The binder is a nanobody, a single antibody domain that grips its target mainly through three loops, CDR1, CDR2 and CDR3. The target is a glycosyltransferase family 2 protein from *Desulfovibrio piger*. Residues are numbered sequentially along each chain as shown.

Target sequence: MPAISVLLPVYNAAHFIEKAITSILTQTMKNFEFIIINDGSTDSSGEILQKFAHKDIRIRLVQRPNKGLISTLNEGIALARSPFIARMDADDIRTPQSAKMSI

Starting nanobody: QVQLQESGGGLVQAGGSLRLSCAASGTTFSIDLSGWYRQAPGKEREFVATIYGDGTTRYADSVKGRFTISRDNAKNTVYLQMNSLKPEDTAVYYCAVALDDDDYDAYWGQGTQVTVSS

Computed backbone of the complex, before any changes:
Amino acid sequence: MPAISVLLPVYNAAHFIEKAITSILTQTMKNFEFIIINDGSTDSSGEILQKFAHKDIRIRLVQRPNKGLISTLNEGIALARSPFIARMDADDIRTPQSAKMSI
Amino acid sequence: QVQLQESGGGLVQAGGSLRLSCAASGTTFSIDLSGWYRQAPGKEREFVATIYGDGTTRYADSVKGRFTISRDNAKNTVYLQMNSLKPEDTAVYYCAVALDDDDYDAYWGQGTQVTVSS
């Protein structure tokens, strides 16, 4: 069981997602699932996301037409296997972070 | 060292069935997360099915009702039963597992070819 579910909604974020994903994958906390939902991006976000998902089984990638941020977040929460969910935004480049929230 | 051995691929006519197996060896840790992925020539690798430690399963929409993922914990083996096969199911199928260890280590198989002719 993953200790935490990290949720990353993506929409037209090709410039940011590589750094954002790498920052999560290199955290000191390693026991997590990484739920990434591509909300119908029209840039190269989908290609970049697919490359990461193919390399790390912890990544659960959903790619589908645009439905908006709220629908995307609710979808991610429904997919989460951990009671502890941490939201990350594609433009949020940070040093490693500890586990945060439950729903 | 952990090794994954996939088997059960091959050539089959449309409407036929195949059963893929993925045996994990070289570890004392239990498998927490197991999945099957596939990649057709010239296409991106895509999700097919996942089975979690609690027995929960998840499927891509394209395979729901036709494919069944299962596992045998005593053998550290994951299965994918593929029924009603279509030419668009043609791909290299990869097994992947994540162990229930402190590092949540993940491993990928070498892949097994599935070819569905019409």

The target site was built mostly from loops: M1 to A3, T28 to N31, D56 to R58, and R81. The strand residue R60 and a short helical stretch from K51 to K55 completed it. Much of this surface was basic, with I57 as a greasy spot and D56 as an acidic one. In the starting nanobody, L33 in CDR1 rested against I57, and Y52 in CDR2 lay over R81. R58, also in CDR2, sat beside R60 of like charge, and Y104 in CDR3 covered N31 and R58 of the target.

The structures and the effects on binding described here were all computed; none was measured in the laboratory. Each mutant was compared with the template, meaning the best design at that point.

## Mutant 1: L33Y/R58S/Y104T

The L33Y/R58S/Y104T substitution was predicted to reduce affinity for the target, and the starting nanobody remained the template. In that template, L33 rested against I57, R58 lay against R60 despite the like charge, and Y104 covered N31 and R58 of the target. The mutant was not placed reliably, so its new contacts cannot be described. Removing the positive charge of R58 should have eased repulsion, yet the set as a whole lost ground, and the contacts do not show which change was responsible.

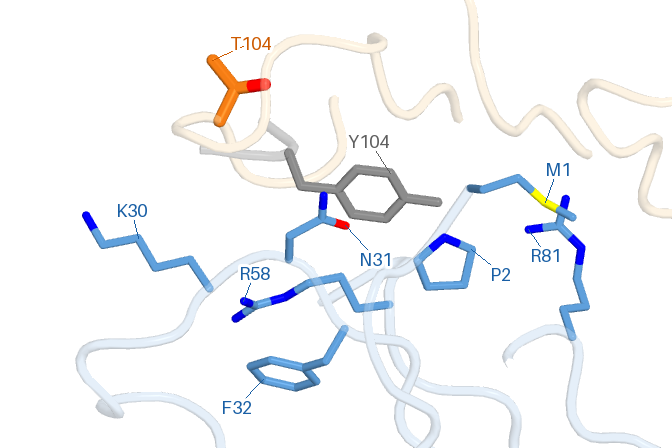
Y104T, with the variant laid onto the earlier design's pose, near target residues M1, P2, K30, N31, F32, R58 and R81; the old side chain is gray, the new one orange and the target's residues blue. Only one of the repeated predictions is pictured each time, with dashes for its possible hydrogen bonds; the text counts only contacts that most of the models share.

## Mutant 2: D102P

With D102P in place, the nanobody was predicted to bind the target just as strongly, so the template did not change. D102, in CDR3, had made no steady contact with the target. P102 formed a hydrogen bond to N31 through its backbone. That extra contact brought no predicted gain, and the contacts do not explain why.

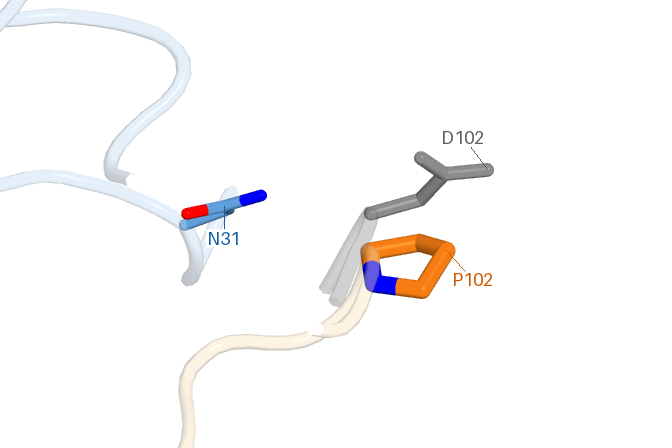
D102P, with the old binder laid onto the new pose, near target residue N31.

## Mutant 3: D32T/L33I/D103N

The computed read on D32T/L33I/D103N was a probable loss in affinity, and the starting nanobody was kept. In the template, D32 lightly met M1, P2 and R81, L33 rested against I57, and D103 brushed K30. No dependable pose emerged for the mutant. L33I merely exchanged one greasy side chain for another, whereas the other two substitutions removed negative charges near basic residues. That loss of charge may have contributed, though the three changes were not separated.

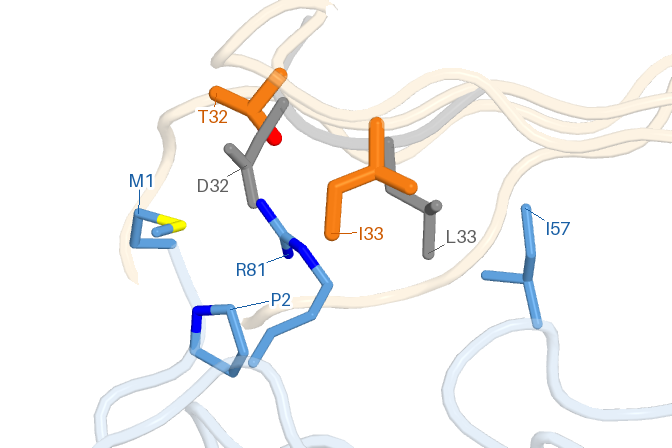
L33I and D32T, with the variant laid onto the earlier design's pose, near target residues M1, P2, I57 and R81.

## Mutant 4: Y52D

In the Y52D variant, the nanobody's modelled hold on the target was stronger, and this mutant became the new template. Y52 had lain against R81. D52 kept that contact and added a salt bridge to the same arginine. Elsewhere, Y37 came to rest on I57, E44 on K51, and the backbone of R45 formed a hydrogen bond to H54. The likeliest reason is the pairing of opposite charges at R81.

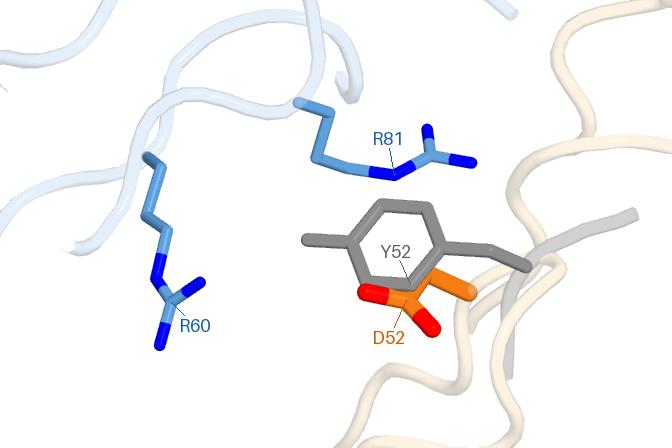
Y52D near target residues R60 and R81.

## Mutant 5: S34M/R58N/A106Q

Predicted binding strength for S34M/R58N/A106Q was higher than for the template, and all three substitutions were carried forward. Position 34 grazed I57 before and after. R58 had pressed against the like-charged R60; N58 touched R60 and L61 only lightly. A106 had skimmed I57, whereas Q106 lay against it and formed a hydrogen bond to D56. E46 also gained contact with H54, while A96 lost I57 and Y104 lost M1. Relief of charge repulsion at R60 and the new polar contact at D56 both plausibly helped, but neither was tested alone.

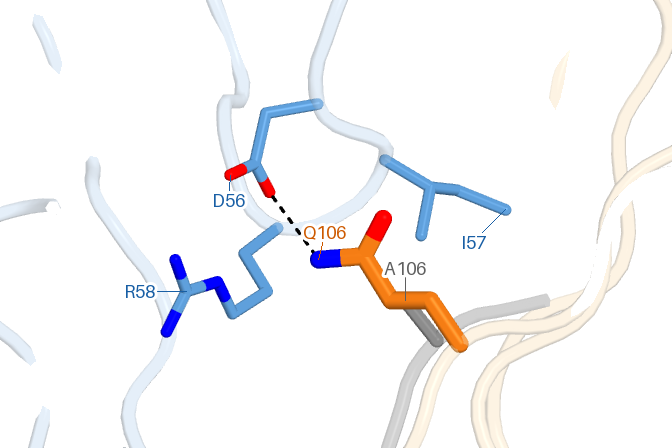
A106Q near target residues D56, I57 and R58.

## Mutant 6: T57N/D101S/D103N

The T57N/D101S/D103N substitution was predicted to reduce affinity for the target greatly, and the template stood. Position 57, in CDR2, only grazed R60 in either form. In CDR3, the backbone of residue 101 kept its hydrogen bond to N31, and residue 103 still brushed K30 but no longer N31. Nearby, the backbone of D102 lost its hydrogen bond to N31, and Y104 lost its contacts with P2 and F32 of the target. Taking two negative charges from a loop that faces basic residues may have weakened the fit.

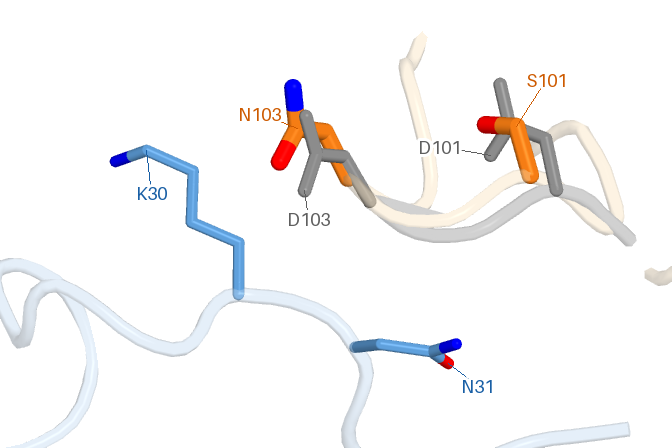
D103N and D101S near target residues K30 and N31.

## Mutant 7: L33V/D52Y/D102P

With L33V/D52Y/D102P, the nanobody was predicted to bind the target about as strongly as before, so the template from mutant 5 was retained. V33 still rested against I57, and P102 kept the backbone hydrogen bond to N31 that D102 had made. D52 gave up its salt bridge to R81, although Y52 still lay against that arginine, and E44 lost K51. Perhaps the broad tyrosine made up for some of the lost charge pairing, but the combination cannot show this.

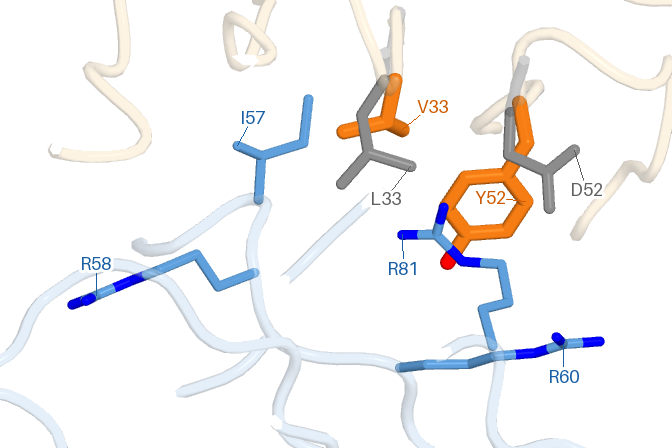
D52Y and L33V near target residues I57, R58, R60 and R81.

## Mutant 8: D52Y

The computed read on D52Y was a probable loss in affinity, and a large one; the template was unchanged. This was the CDR2 change from the previous mutant, now made alone. Again the salt bridge to R81 disappeared while contact with the arginine remained. This time Y104 also lost its contacts with P2 and F32 and its hydrogen bond to R81. The missing charge pair probably mattered here. Since the same change had been level alongside L33V and D102P, one or both of those companions seemed to offset it.

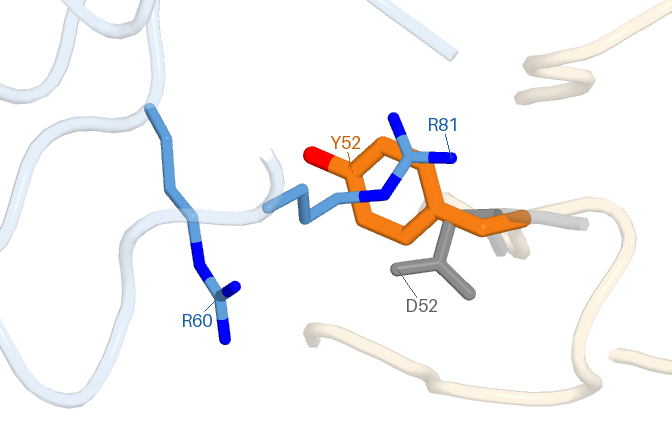
D52Y near target residues R60 and R81.

## Mutant 9: Y104S

In the Y104S variant, the nanobody's predicted hold on the target was weaker, and the template was kept. Y104 had spread over P2, N31, F32 and R58 of the target and formed a hydrogen bond to R81. S104 kept only R58 and a hydrogen bond to N31. L33 gained contact with R81 and Q106 with D56, but the backbones of D101 and D102 lost their hydrogen bonds to N31. Serine is much smaller than tyrosine, so it probably could not cover the same surface.

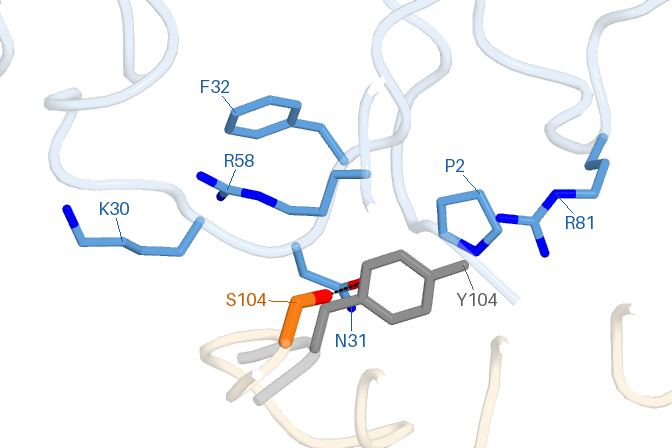
Y104S near target residues P2, K30, N31, F32, R58 and R81.

## Mutant 10: L33V/D52Y/Y104S

Predicted binding strength for L33V/D52Y/Y104S was higher than for the template, and this mutant replaced it. V33 still rested on I57, Y52 lay against R81 without the salt bridge, and S104 merely brushed K30. The rest of CDR3 changed its contacts. D100 formed a hydrogen bond to N31, and D102 bonded to N31 through its side chain and to the backbone of K30 through its own. In exchange, the backbone bonds from D101 and D102 to N31 were lost, as was E44's contact with K51. D52Y and Y104S had each been unfavorable alone, so their effects depended on context. The smaller side chains may have let CDR3 settle differently.

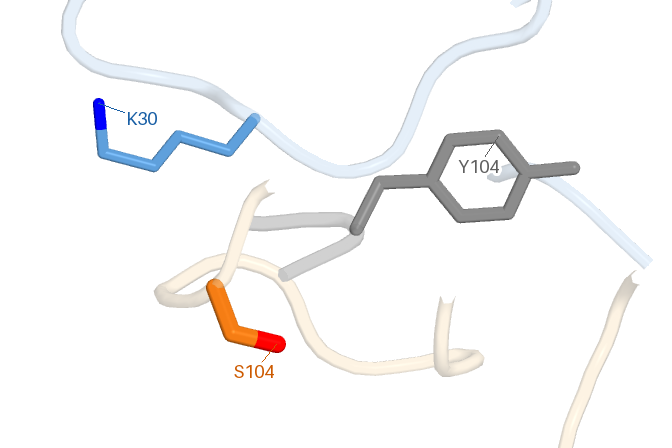
Y104S, with the old binder laid onto the new pose, near target residue K30.

## Mutant 11: Y52E

The Y52E substitution was predicted to reduce affinity for the target greatly, leaving the template as it was. E52 stayed against R81 and formed salt bridges with both R81 and R60, but it also sat close to E33 of the target, which carries the same charge. S104 gained a hydrogen bond to N31, and Q106 gained one to D56 along with contact to I57. Against this, D100 and D102 lost their hydrogen bonds to N31, and D102 lost its backbone pairing with K30. Repulsion from E33, together with the disturbed CDR3, probably outweighed the new salt bridges.

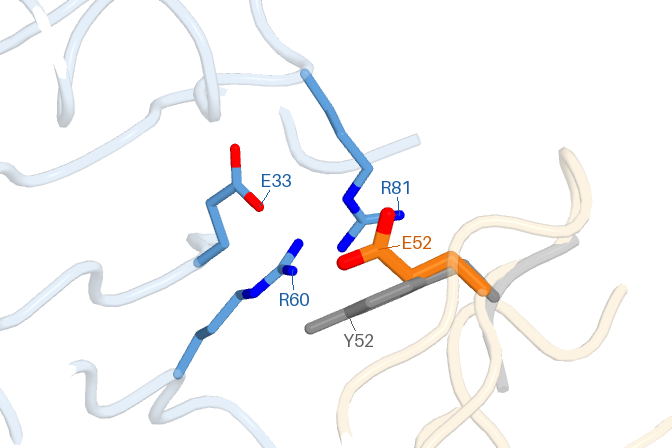
Y52E near target residues E33, R60 and R81.

## Mutant 12: V33I

With V33I, the nanobody was predicted to bind the target just as strongly, and the template stayed in place. Both V33 and I33 rested against I57. The two side chains are alike in being branched and greasy, which probably explains why the exchange made so little difference.

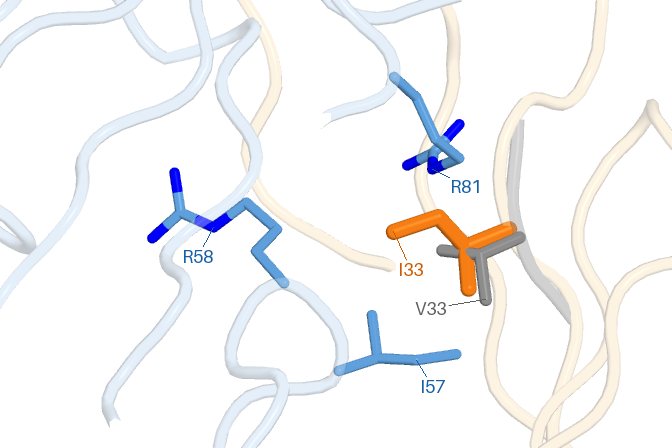
V33I near target residues I57, R58 and R81.

## Mutant 13: D32W

The computed read on D32W was probably no real difference in affinity, so the template was retained. D32 had used its side chain for a hydrogen bond to the backbone of M1 and a salt bridge with R81. W32 instead spread over M1, P2, F32, E33 and R58 of the target. D54 took up a salt bridge with R81, while D100 exchanged its side-chain bonds to M1 and N31 for a backbone bond to N31. Broad aromatic contact seems to have compensated for the lost polar ones.

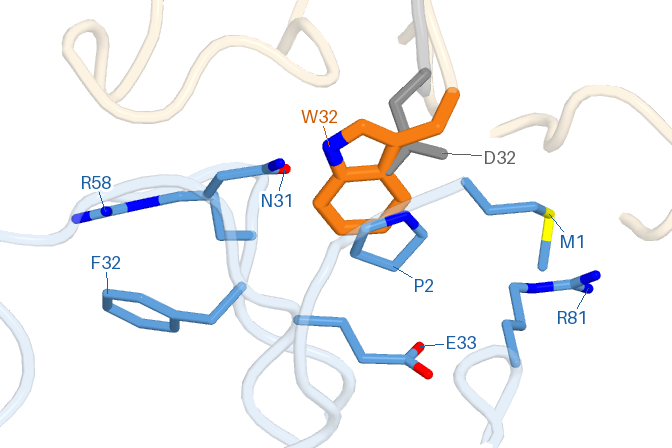
D32W near target residues M1, P2, N31, F32, E33, R58 and R81.

## Mutant 14: N58Y/D105W/Q106R

In the N58Y/D105W/Q106R variant, the nanobody's modelled hold on the target was far weaker, and the template was kept. N58 had formed a hydrogen bond to R60, and D105 had rested against K30. The side chain of Q106 had bonded to the backbones of K55 and I57 while lying against D56. The mutant could not be placed with any assurance. Losing an acid and adding an arginine made the loop more positive opposite a largely basic surface, a likely handicap, though the changes were not separated.

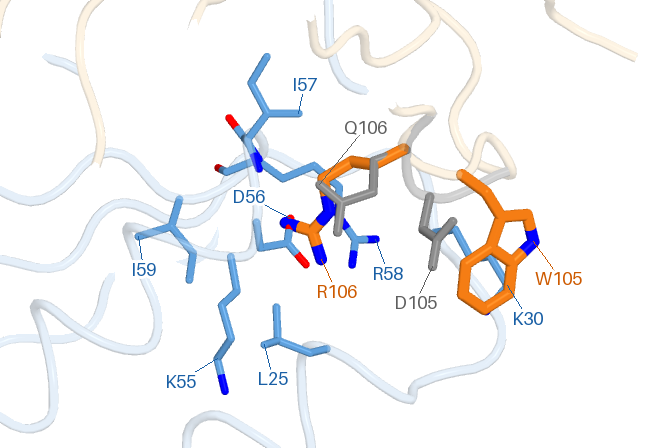
Q106R and D105W, with the variant laid onto the earlier design's pose, near target residues L25, K30, K55, D56, I57, R58 and I59.

## Mutant 15: G35A

Predicted binding strength for G35A was far lower than for the template, which therefore remained. G35, at the end of CDR1, had only grazed I57, and A35 made no steady contact. A98 and Q106 gained contact with I57, and Q106 a hydrogen bond to D56. However, T50 lost I57, D100 lost its bond to N31, and D102 lost its backbone pairing with K30. Even one added methyl group may have been too bulky at this position.

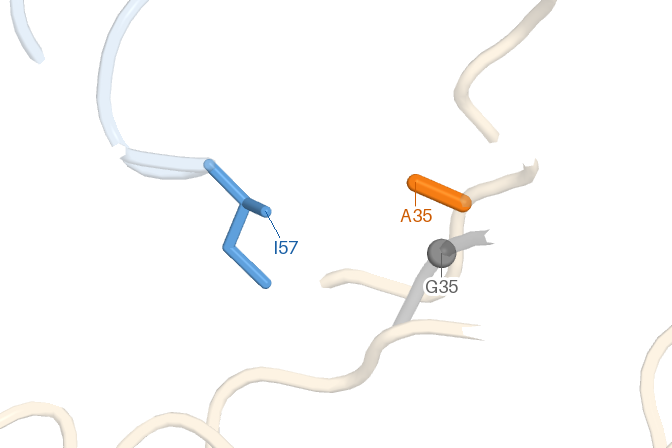
G35A near target residue I57.

## Mutant 16: D105H

The D105H substitution was predicted to reduce affinity for the target greatly, and the template did not change. D105 had rested against K30; H105 reached nothing steadily. S104 gained a hydrogen bond to N31, and Q106 renewed contact with D56 and I57, but the bonds from D100 and D102 to N31 and K30 were gone. Because this was a single change, the loss belongs to position 105. Removing a negative charge beside a lysine is the probable reason.

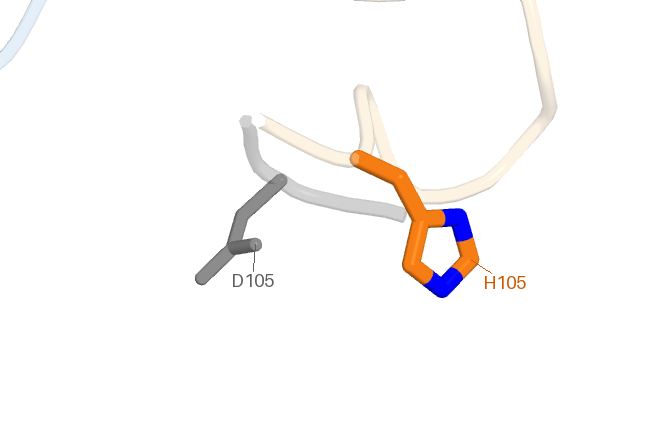
D105H, with the old binder laid onto the new pose; no target residue is close enough to be drawn.

## Mutant 17: D100N/S104L/D105S

With D100N/S104L/D105S, the nanobody was predicted to bind the target far less strongly, and the template stood. N100 kept its side-chain bond to the backbone of M1 but lost the one to N31. L104 gained greasy contact with P2, N31 and F32 of the target, while S105 lost K30. The backbones of D101 and D102 bonded to N31, and D103 moved against K30, but D102 lost its backbone pairing with K30 and its side-chain bond to N31. The loss of two acidic side chains probably cost more than the leucine returned.

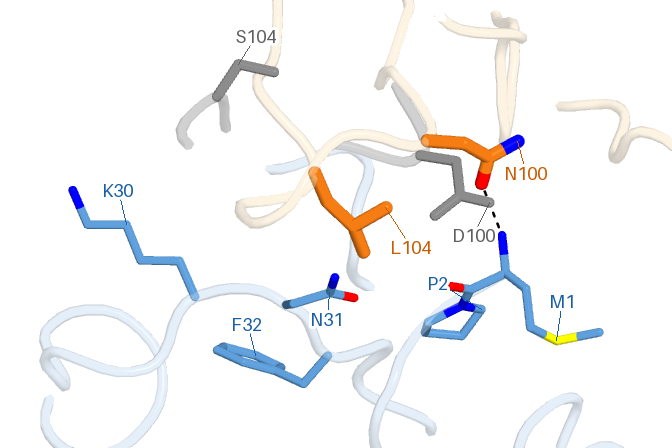
S104L and D100N, with the old binder laid onto the new pose, near target residues M1, P2, K30, N31 and F32.

## Mutant 18: G35S/D101Y/D102N

The computed read on G35S/D101Y/D102N was a probable loss in affinity, again a large one, and the template was retained. S35 still grazed I57, and Y101 touched N31 as lightly as D101 had. N102 kept a hydrogen bond to N31, but its backbone now paired with N31 instead of K30. D105 formed a salt bridge with K30, A98 met I57, and Q106 bonded to D56, while T50 lost I57 and D100 lost N31. Removing two acids from CDR3 and adding bulk at position 35 may both have hurt; the set does not separate them.

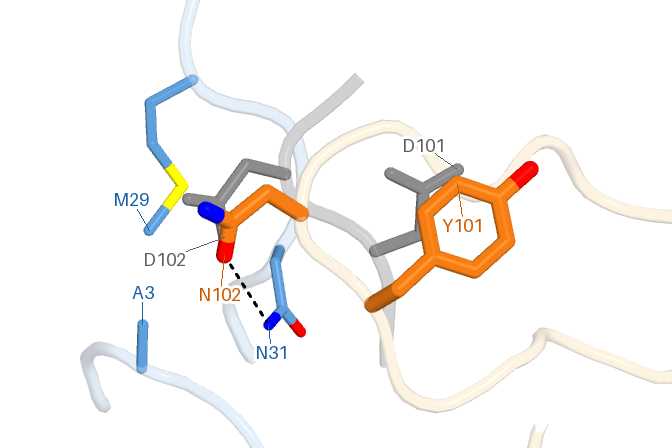
D102N and D101Y near target residues A3, M29 and N31.

## The final design

The best design overall was mutant 10, predicted to bind far more strongly than the starting nanobody. It differs from the start by L33V, S34M, R58N, Y104S and A106Q; position 52 passed through aspartate and returned to tyrosine.

Final nanobody: QVQLQESGGGLVQAGGSLRLSCAASGTTFSIDVMGWYRQAPGKEREFVATIYGDGTTNYADSVKGRFTISRDNAKNTVYLQMNSLKPEDTAVYYCAVALDDDDSDQYWGQGTQVTVSS

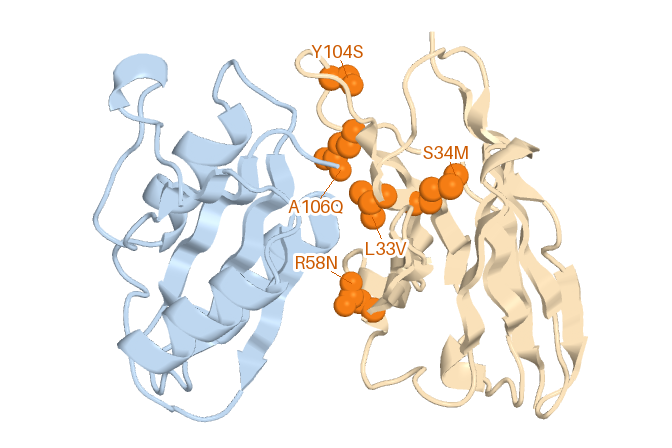
The whole final complex, with the target in pale blue, the binder in pale orange, and the side chains that differ from the start as orange spheres.

## What this target wants from a binder

The predictions favor a binder that meets the basic surface with acidic side chains and reserves a small greasy patch for I57. At position 33, valine and isoleucine served equally well in the final setting. Position 35 favored glycine: alanine alone was costly, and serine appeared only in a losing set. Position 32 tolerated either aspartate, which pairs with R81, or tryptophan, which covers more surface.

In CDR3, the clearest case is D105 beside K30, where histidine alone brought a large predicted loss. D100 and D102 reached M1, K30 and N31, and sets that replaced them with asparagine fared badly, though other changes came with them. Proline at position 102 was level with aspartate in an earlier setting, so acidity there is a preference rather than a proven need. Q106 suited the area around D56, but its benefit was never isolated.

Positions 52 and 104 depended on their surroundings. Aspartate at 52 paired well with R81 in the early design, tyrosine served in the final one, and glutamate was unfavorable there, perhaps because of E33. Serine at 104 was unfavorable alone but formed part of the best combination. At position 58, the predictions lean toward a neutral, polar asparagine near R60, again without an isolated test.

The predictions advise against adding positive charge near K30, R58, R60 and R81, stripping acids from CDR3, and adding bulk at position 35. They also advise against judging a substitution by one background, since a change that fails alone may succeed in company.